The target was a bacterial heavy-metal-associated domain-containing protein, or possibly a single domain of one. Its site was a largely helical surface, bordered by loops, where glycines and alanines lay among larger aliphatic side chains and a few polar ones.

Target sequence: MTVDIKSKSIMCSGCAQTITKALMGVIGVKSVSVDVPKKTVTVDFDERTTSELVLRTVMIGAGYPPDA

Starting antibody Fv: VH: EVQLVESGGGLIQPGGSLRLSCAASGLTYGLDFMSWVRQAPGKGLEWVSVLTFVGRPNYAGSVKGRFTISRDNSKNTLYLQMNSLRAEDTAVYYCARLDLNTLPAVWGQGTTVTVSS VL: DIQMTQSPSSLSASVGDRVTITCRASQSIYEGLNWYQQKPGKAPKLLIYAASKLKSGVPSRFSGSGSGTDFTLTISSLQPEDFATYYCQQFLHMESLTFGPGTKVDIK

Predicted complex (target, then binder):
């Protein structure tokens, strides 16, 4: 399953690295891609193992709260 | 199995300081949030402080500037430094952990803080 | 900060009754809601996590539903041991892990 999560806090490649490291720590995440110009994180994950709720909560905890 | 045990509670005068400890066992490193929650006598549960997996702290407005949350991963211990204590801080203080990979929150048994002249 | 409210603040019910408790968040928390049971002198016990998932060892008479801002805890057939106070807690907005004010359930 793939979801896109936007966050205005994404400003540079350093942000992308931090977000990717945090999300790759979630069991069930297969891949993470960050488009810095579009401020969008794309996550491919196993929806039987984890959820968009967890992905969003990880982004908040890492300091990159998703847009409302 | 994760277990949390709080300690450091006691009787203190207003304006005093206490340091609470939460010893954790059965932990693995992960995407966790560790927190302090308190309950004043006859009152509801009140969130006090959280420490995220990247070490970011946050505090309830009622304790901000007076309380400091910290963590020593080598000892698997969470701390709450409580300064400038007030009567309103009288409560049972619980340590709690939420691991984002497992999700069910785990709680300790609580430690009692009484702030009284 | 996310404000959490609960309704009712208290209730009395008979053994065997269906009991429903509601919780509302001031903004969407998706399914980021826990339900706790607390008996006097005890630490809170997790019943339901992520709005609808039953914690291992919790009786199946407990269920949770809802997403976004409106959530419900249901006890399908109230038992004498269910006398307790019930709290909801949001966990999506980790900067403030706010609780609802609680619902006290008295068994008559």
């Amino acid at each position: 399953m793939t979801v896109d999560i936007k966050s205005k806090s994404i400003m540079c490649s350093g942000c992308a690295q931090t977000i990717t490291k945090a999300l790759m720590g979630v069991i069930g995440v297969k891949s993470v891609s960050v488009d810095v110009p579009k401020k969008t994180v794309t996550v491919d994950f196993d929806e039987r193992t984890t959820s968009e709720l967890v992905l969003r909560t990880v982004m908040i905890g890492a300091g990159y709260p998703p847009d409302a | 199995e994760v277990q949390l045990v709080e300690s450091g509670g006691g009787l203190i005068q207003p304006g005093g300081s206490l340091r609470l400890s939460c010893a954790a066992s059965g932990l693995t490193y992960g995407l966790d949030f560790m927190s302090w929650v308190r309950q004043a006598p006859g009152k509801g549960l009140e969130w006090v402080s959280v420490l995220t997996f990247v070490g970011r702290p946050n505090y309830a407005g009622s304790v901000k500037g007076r309380f400091t949350i910290s963590r020593d991963n080598s000892k698997n211990t969470l701390y709450l430094q409580m300064n400038s204590l007030r009567a309103e801080d009288t409560a049972v203080y619980y340590c709690a952990r939420l691991d984002l990979n497992t999700l069910p929150a785990v709680w300790g048994q609580g430690t009692t803080v009484t702030v009284s002249s | 900060d996310i404000q959490m409210t609960q309704s009712p603040s208290s209730l009395s019910a008979s053994v065997g009754d269906r009991v429903t408790i509601t919780c509302r968040a001031s903004q969407s928390i998706y399914e980021g809601l826990n339900w706790y049971q607390q008996k006097p002198g005890k630490a809170p016990k997790l019943l339901i996590y992520a709005a609808s998932k039953l914690k291992s060892g919790v009786p199946s008479r407990f269920s949770g539903s809802g997403s976004g801002t409106d959530f419900t805890l249901t006890i399908s057939s109230l038992q004498p041991e269910d006398f307790a106070t019930y709290y909801c807690q949001q966990f999506l907005h980790m900067e403030s892990l706010t609780f609802g004010p609680g619902t006290k359930v008295d068994i008559k």

All structures and binding outcomes described here were computed rather than measured. Numbering is sequential along each chain, and binder residues carry the prefix VH or VL.

In the starting model, CDR-H2 covered the helix end around target G61 and A62. CDR-H3 reached from the target's G25–I27 segment to its V54, T57 and V58, while VL lay along target L53, R56, T57 and I60. This design served as the current lead until a candidate displaced it.

With VH V54->Y in place, predicted binding was far weaker than for the current lead. The valine, in CDR-H2, had rested against target A62, whereas the tyrosine candidate could not be placed reliably on the target. The ring may have been too large for so close an approach, and valine was retained.

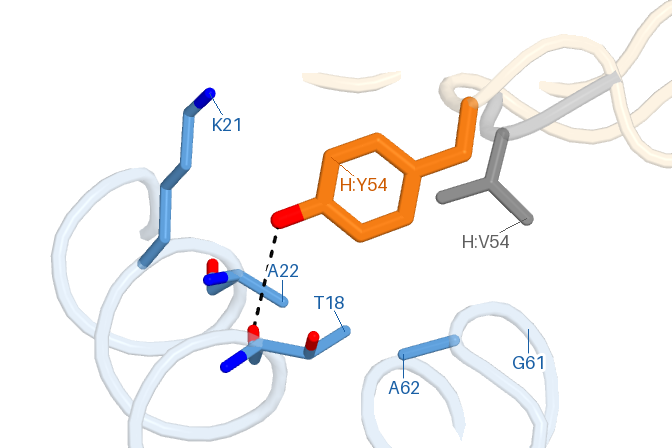
VH V54->Y beside target T18, K21, A22, G61 and A62, with the old side chain in gray, the new one in orange and the target residues in blue. The close-ups each come from a single predicted structure, whose polar contacts are dashed; only those that persist from model to model count as bonds in the text.

VL E95->M was computed to be favorable for binding, and the candidate became the current lead. Glutamate and methionine alike only grazed target I60 from this CDR-L3 position. The contacts therefore offered little explanation, although a nonpolar side chain plausibly suited the neighboring isoleucine better than a carboxylate did.

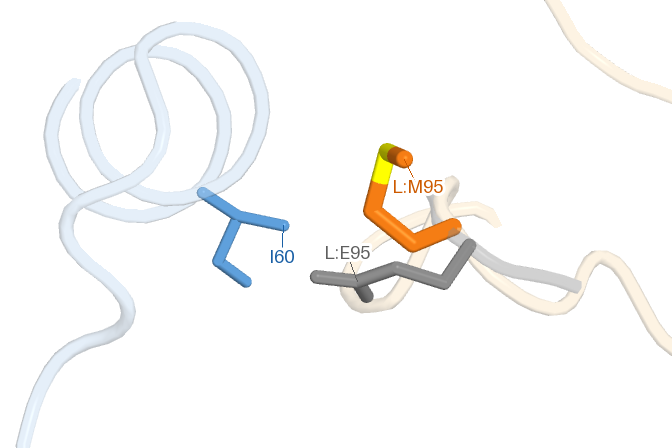
VL E95->M with target I60.

VL S96->K moved predicted binding up and was also carried forward. Neither serine nor lysine made lasting contact with the target. Nearby in CDR-L3, however, VL L92 exchanged its packing against target T57 for a hydrogen bond from its own backbone to that residue, suggesting that the mutation acted through the set of the loop.

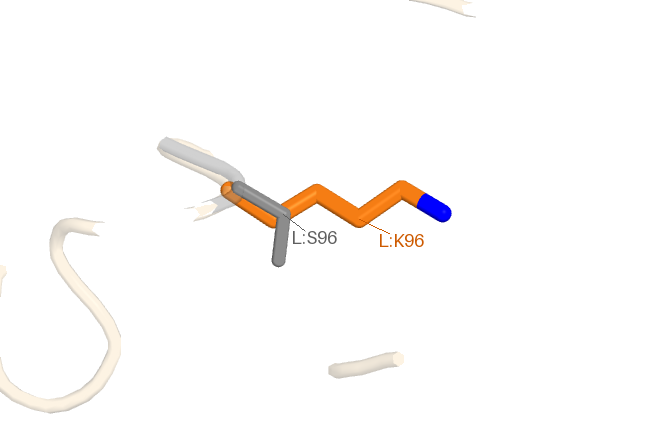
VL S96->K, with no target residue near enough to be drawn.

It seemed that VL Y30->W left the modelled affinity lower. In CDR-L1, the tyrosine had lain against target L53 and R56 and hydrogen-bonded to the latter. Tryptophan touched target E52 and R56 but lacked that bond, and the bonds from VL E31 to target S51 and from VL L92 to target T57 disappeared too. The larger ring apparently unsettled several polar contacts, and tyrosine stayed.

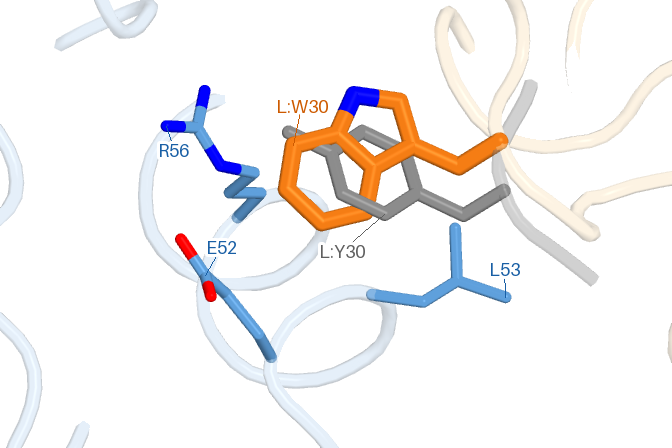
VL Y30->W with target E52, L53 and R56.

The VH F53->Y candidate was predicted to bind far worse and was set aside. Phenylalanine had fitted against target V58, G61 and A62. Tyrosine added hydrogen bonds to the backbone of target V58 and A62 but no longer packed against the alanine. A hydroxyl must shed water to enter an interface, and the new bonds may not have repaid that cost or the altered fit.

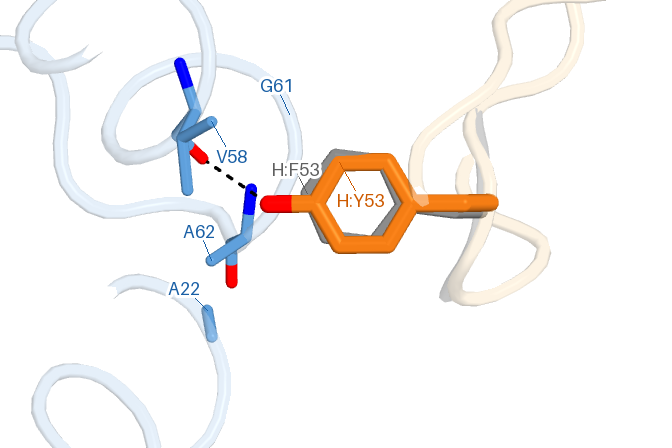
VH F53->Y with target A22, V58, G61 and A62.

The computed effect of VH N101->W on binding, judged against the current lead, was a large reduction. This CDR-H3 asparagine had hydrogen-bonded to the backbone of target G25 and I27 while touching V26 and I27. With tryptophan, no dependable arrangement of the complex emerged. A bulky indole probably could not stand in for the compact amide, which was kept.

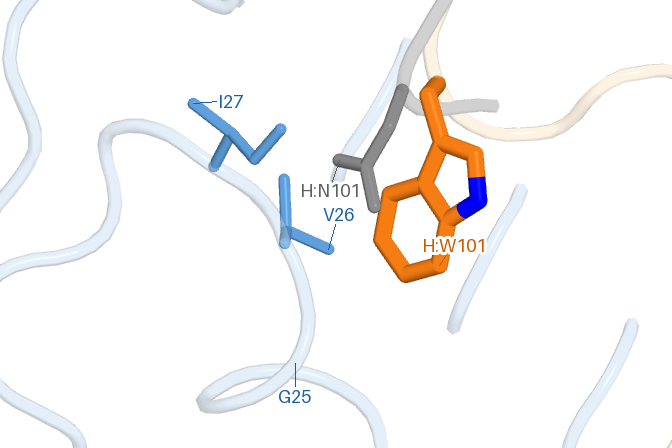
VH N101->W with target G25, V26 and I27.

With VH L103->I in place, binding was expected to be weaker, so leucine remained. It had packed against target V54 from CDR-H3, whereas isoleucine scarcely reached that residue. The two side chains are equal in size, which suggested that moving the branch toward the backbone had spoiled the fit.

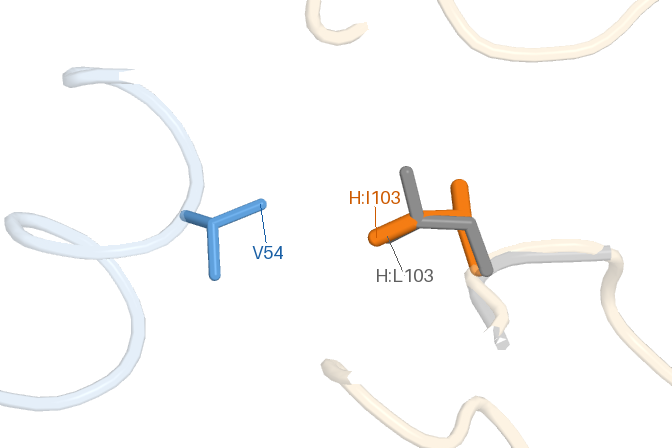
VH L103->I with target V54.

VH G55->D was strongly unfavorable for predicted binding and was not adopted. Neither residue engaged the target persistently, so the contacts did not account for the loss. Glycine may have allowed CDR-H2 a turn that aspartate resisted, or the added charge may have been unwelcome.

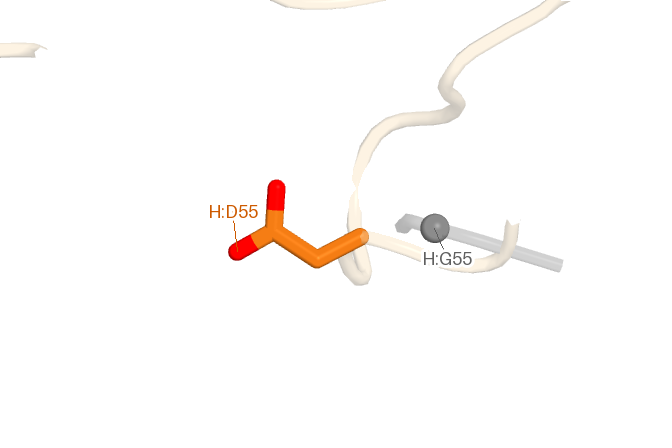
VH G55->D, with no target residue close enough to appear.

VL E31->D sent computed binding sharply down relative to the current lead. The CDR-L1 glutamate had hydrogen-bonded to target S51 and leaned on L53, but aspartate lost the bond and only brushed the leucine. VL Y30 also parted from target L53, and VL L92 lost its bond to target T57. Since the charge was unchanged, reach was the likely issue, and glutamate stayed.

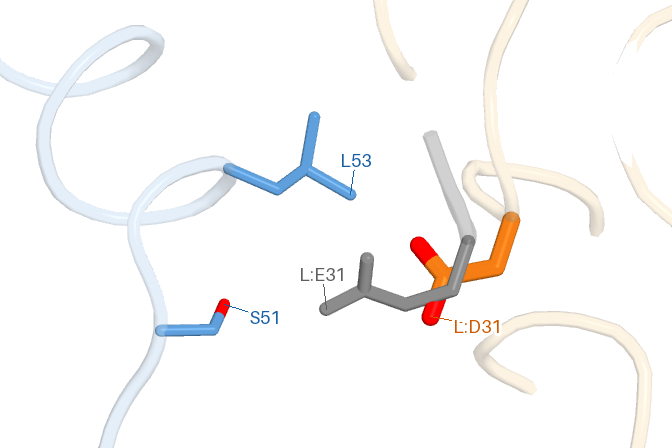
VL E31->D with target S51 and L53.

VH T52->S appeared to leave the predicted affinity higher, and this candidate became the current lead. Serine preserved both of threonine's interactions with target G61, the packing and the hydrogen bond to its backbone, while VL M95 gained contact with the same glycine. Removing a methyl group while keeping the hydroxyl may have let the two chains settle more closely around the helix end.

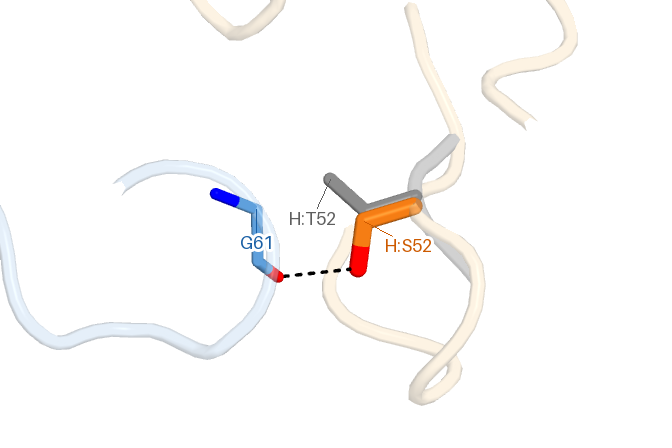
VH T52->S with target G61.

The VL G32->A candidate bound far worse in the model. Alanine made fuller contact with target L53 than the glancing one of glycine, and VH N101 picked up contact with target V26. However, VL Y30 lost its packing against target E52 and L53 and its hydrogen bond to R56. The added methyl seemed to have displaced a more valuable neighbor, and glycine was retained.

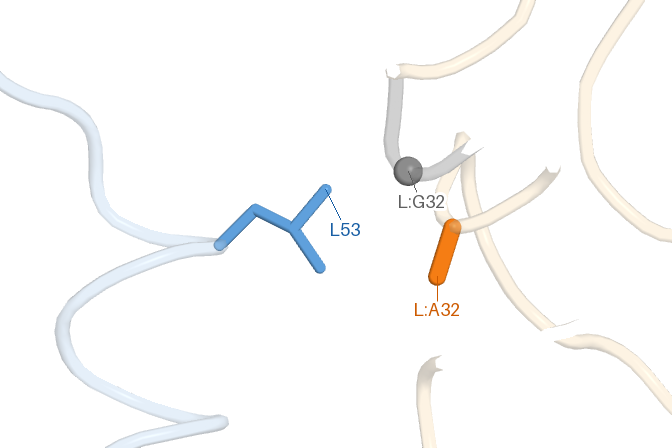
VL G32->A with target L53.

Judged against the current lead, the effect of VH N101->G on predicted binding was a steep reduction. Glycine kept no stable contact, forfeiting the bonds to the backbone of target G25 and I27 and the packing on I27. Both a larger and a smaller residue had now fared badly, which pointed to the amide itself, and asparagine remained.

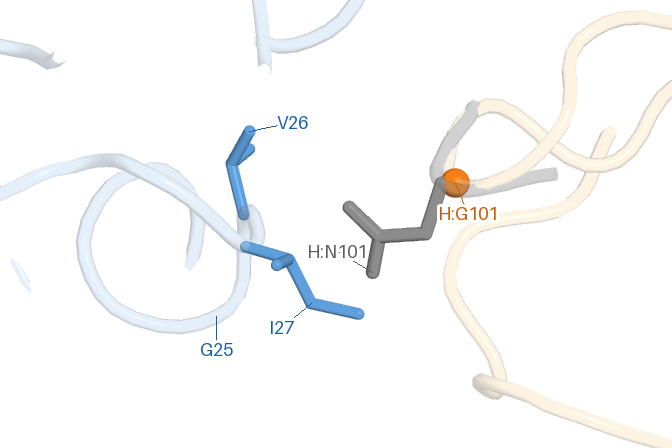
VH N101->G with target G25, V26 and I27.

With VH R56->G in place, modelled binding was much weaker, and the mutation was dropped. The CDR-H2 arginine had lain against target G63, while the glycine candidate found no well-defined position on the target. Lost packing, a looser loop or the removal of positive charge near a helix's carboxyl end could each have contributed.

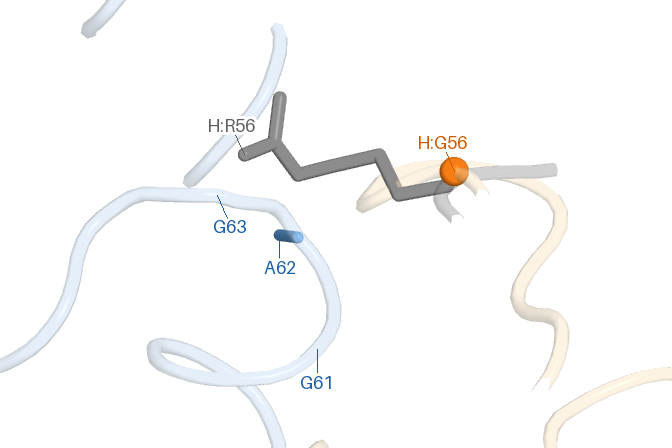
VH R56->G with target G61, A62 and G63, the candidate superimposed on the earlier design's pose.

VL E31->P was predicted to be highly unfavorable for binding and was not kept. Proline gave up the hydrogen bond to target S51 and merely skimmed L53, T57 and I60. VL Y30 lost contact with target E52, VL F91 with target L53, and VL L92 its bond to target T57. As with aspartate, the missing reach probably mattered, perhaps compounded by a constrained backbone.

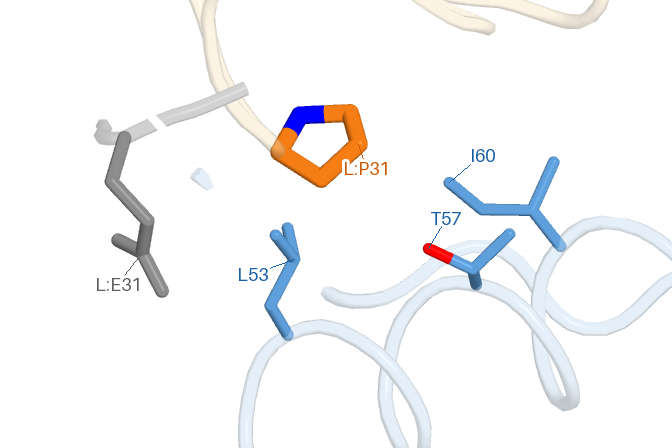
VL E31->P with target L53, T57 and I60, the old binder superimposed on the new pose.

VL L92->W brought expected binding down, and leucine stayed. Tryptophan preserved the contact with target L53 and the backbone-mediated bond to T57, but VL Y30 drew away from target E52 and VL M95 from target G61. The extra bulk was apparently accommodated at its neighbors' expense.

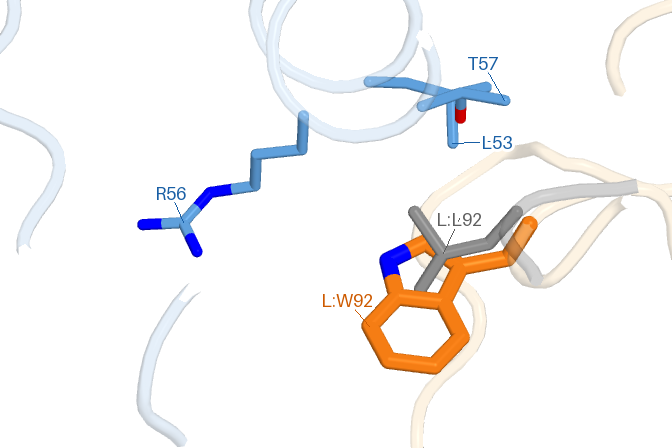
VL L92->W with target L53, R56 and T57.

The best design overall combined VL E95->M, VL S96->K and VH T52->S. It was predicted to bind far better than the starting Fv, and its interface was modelled with confidence.

Final design: VH: EVQLVESGGGLIQPGGSLRLSCAASGLTYGLDFMSWVRQAPGKGLEWVSVLSFVGRPNYAGSVKGRFTISRDNSKNTLYLQMNSLRAEDTAVYYCARLDLNTLPAVWGQGTTVTVSS VL: DIQMTQSPSSLSASVGDRVTITCRASQSIYEGLNWYQQKPGKAPKLLIYAASKLKSGVPSRFSGSGSGTDFTLTISSLQPEDFATYYCQQFLHMMKLTFGPGTKVDIK

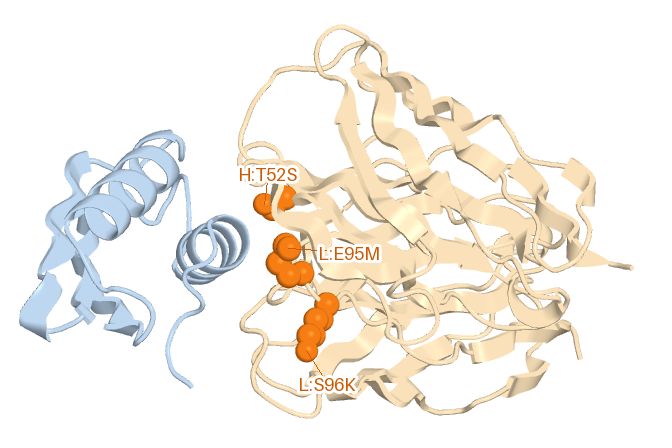
The whole final complex, with the target in pale blue, the binder in pale orange and the side chains that differ from the start as orange spheres.

The predictions favored a binder that met this target's exposed backbone with compact polar groups: asparagine at VH 101 for target G25 and I27, and serine at VH 52 for target G61. Around the helix end they favored the nonpolar VH F53 and VH V54, followed by glycine at VH 55 and arginine at VH 56. Leucine was preferred to isoleucine at VH 103.

Along the helix, the preferred partners were VL Y30, bonding to target R56, and the full-length VL E31, reaching target S51, with VL G32 apparently leaving them room. CDR-L3 did best with leucine at VL 92 against target L53, methionine at VL 95 beside target I60 and G61, and lysine at VL 96 in what seemed an indirect role. The predictions argued against adding bulk at close-fitting positions, placing a hydroxyl on VH F53, or shortening side chains that reached for a partner. At this site, a new contact was often worth less than the fit it disturbed.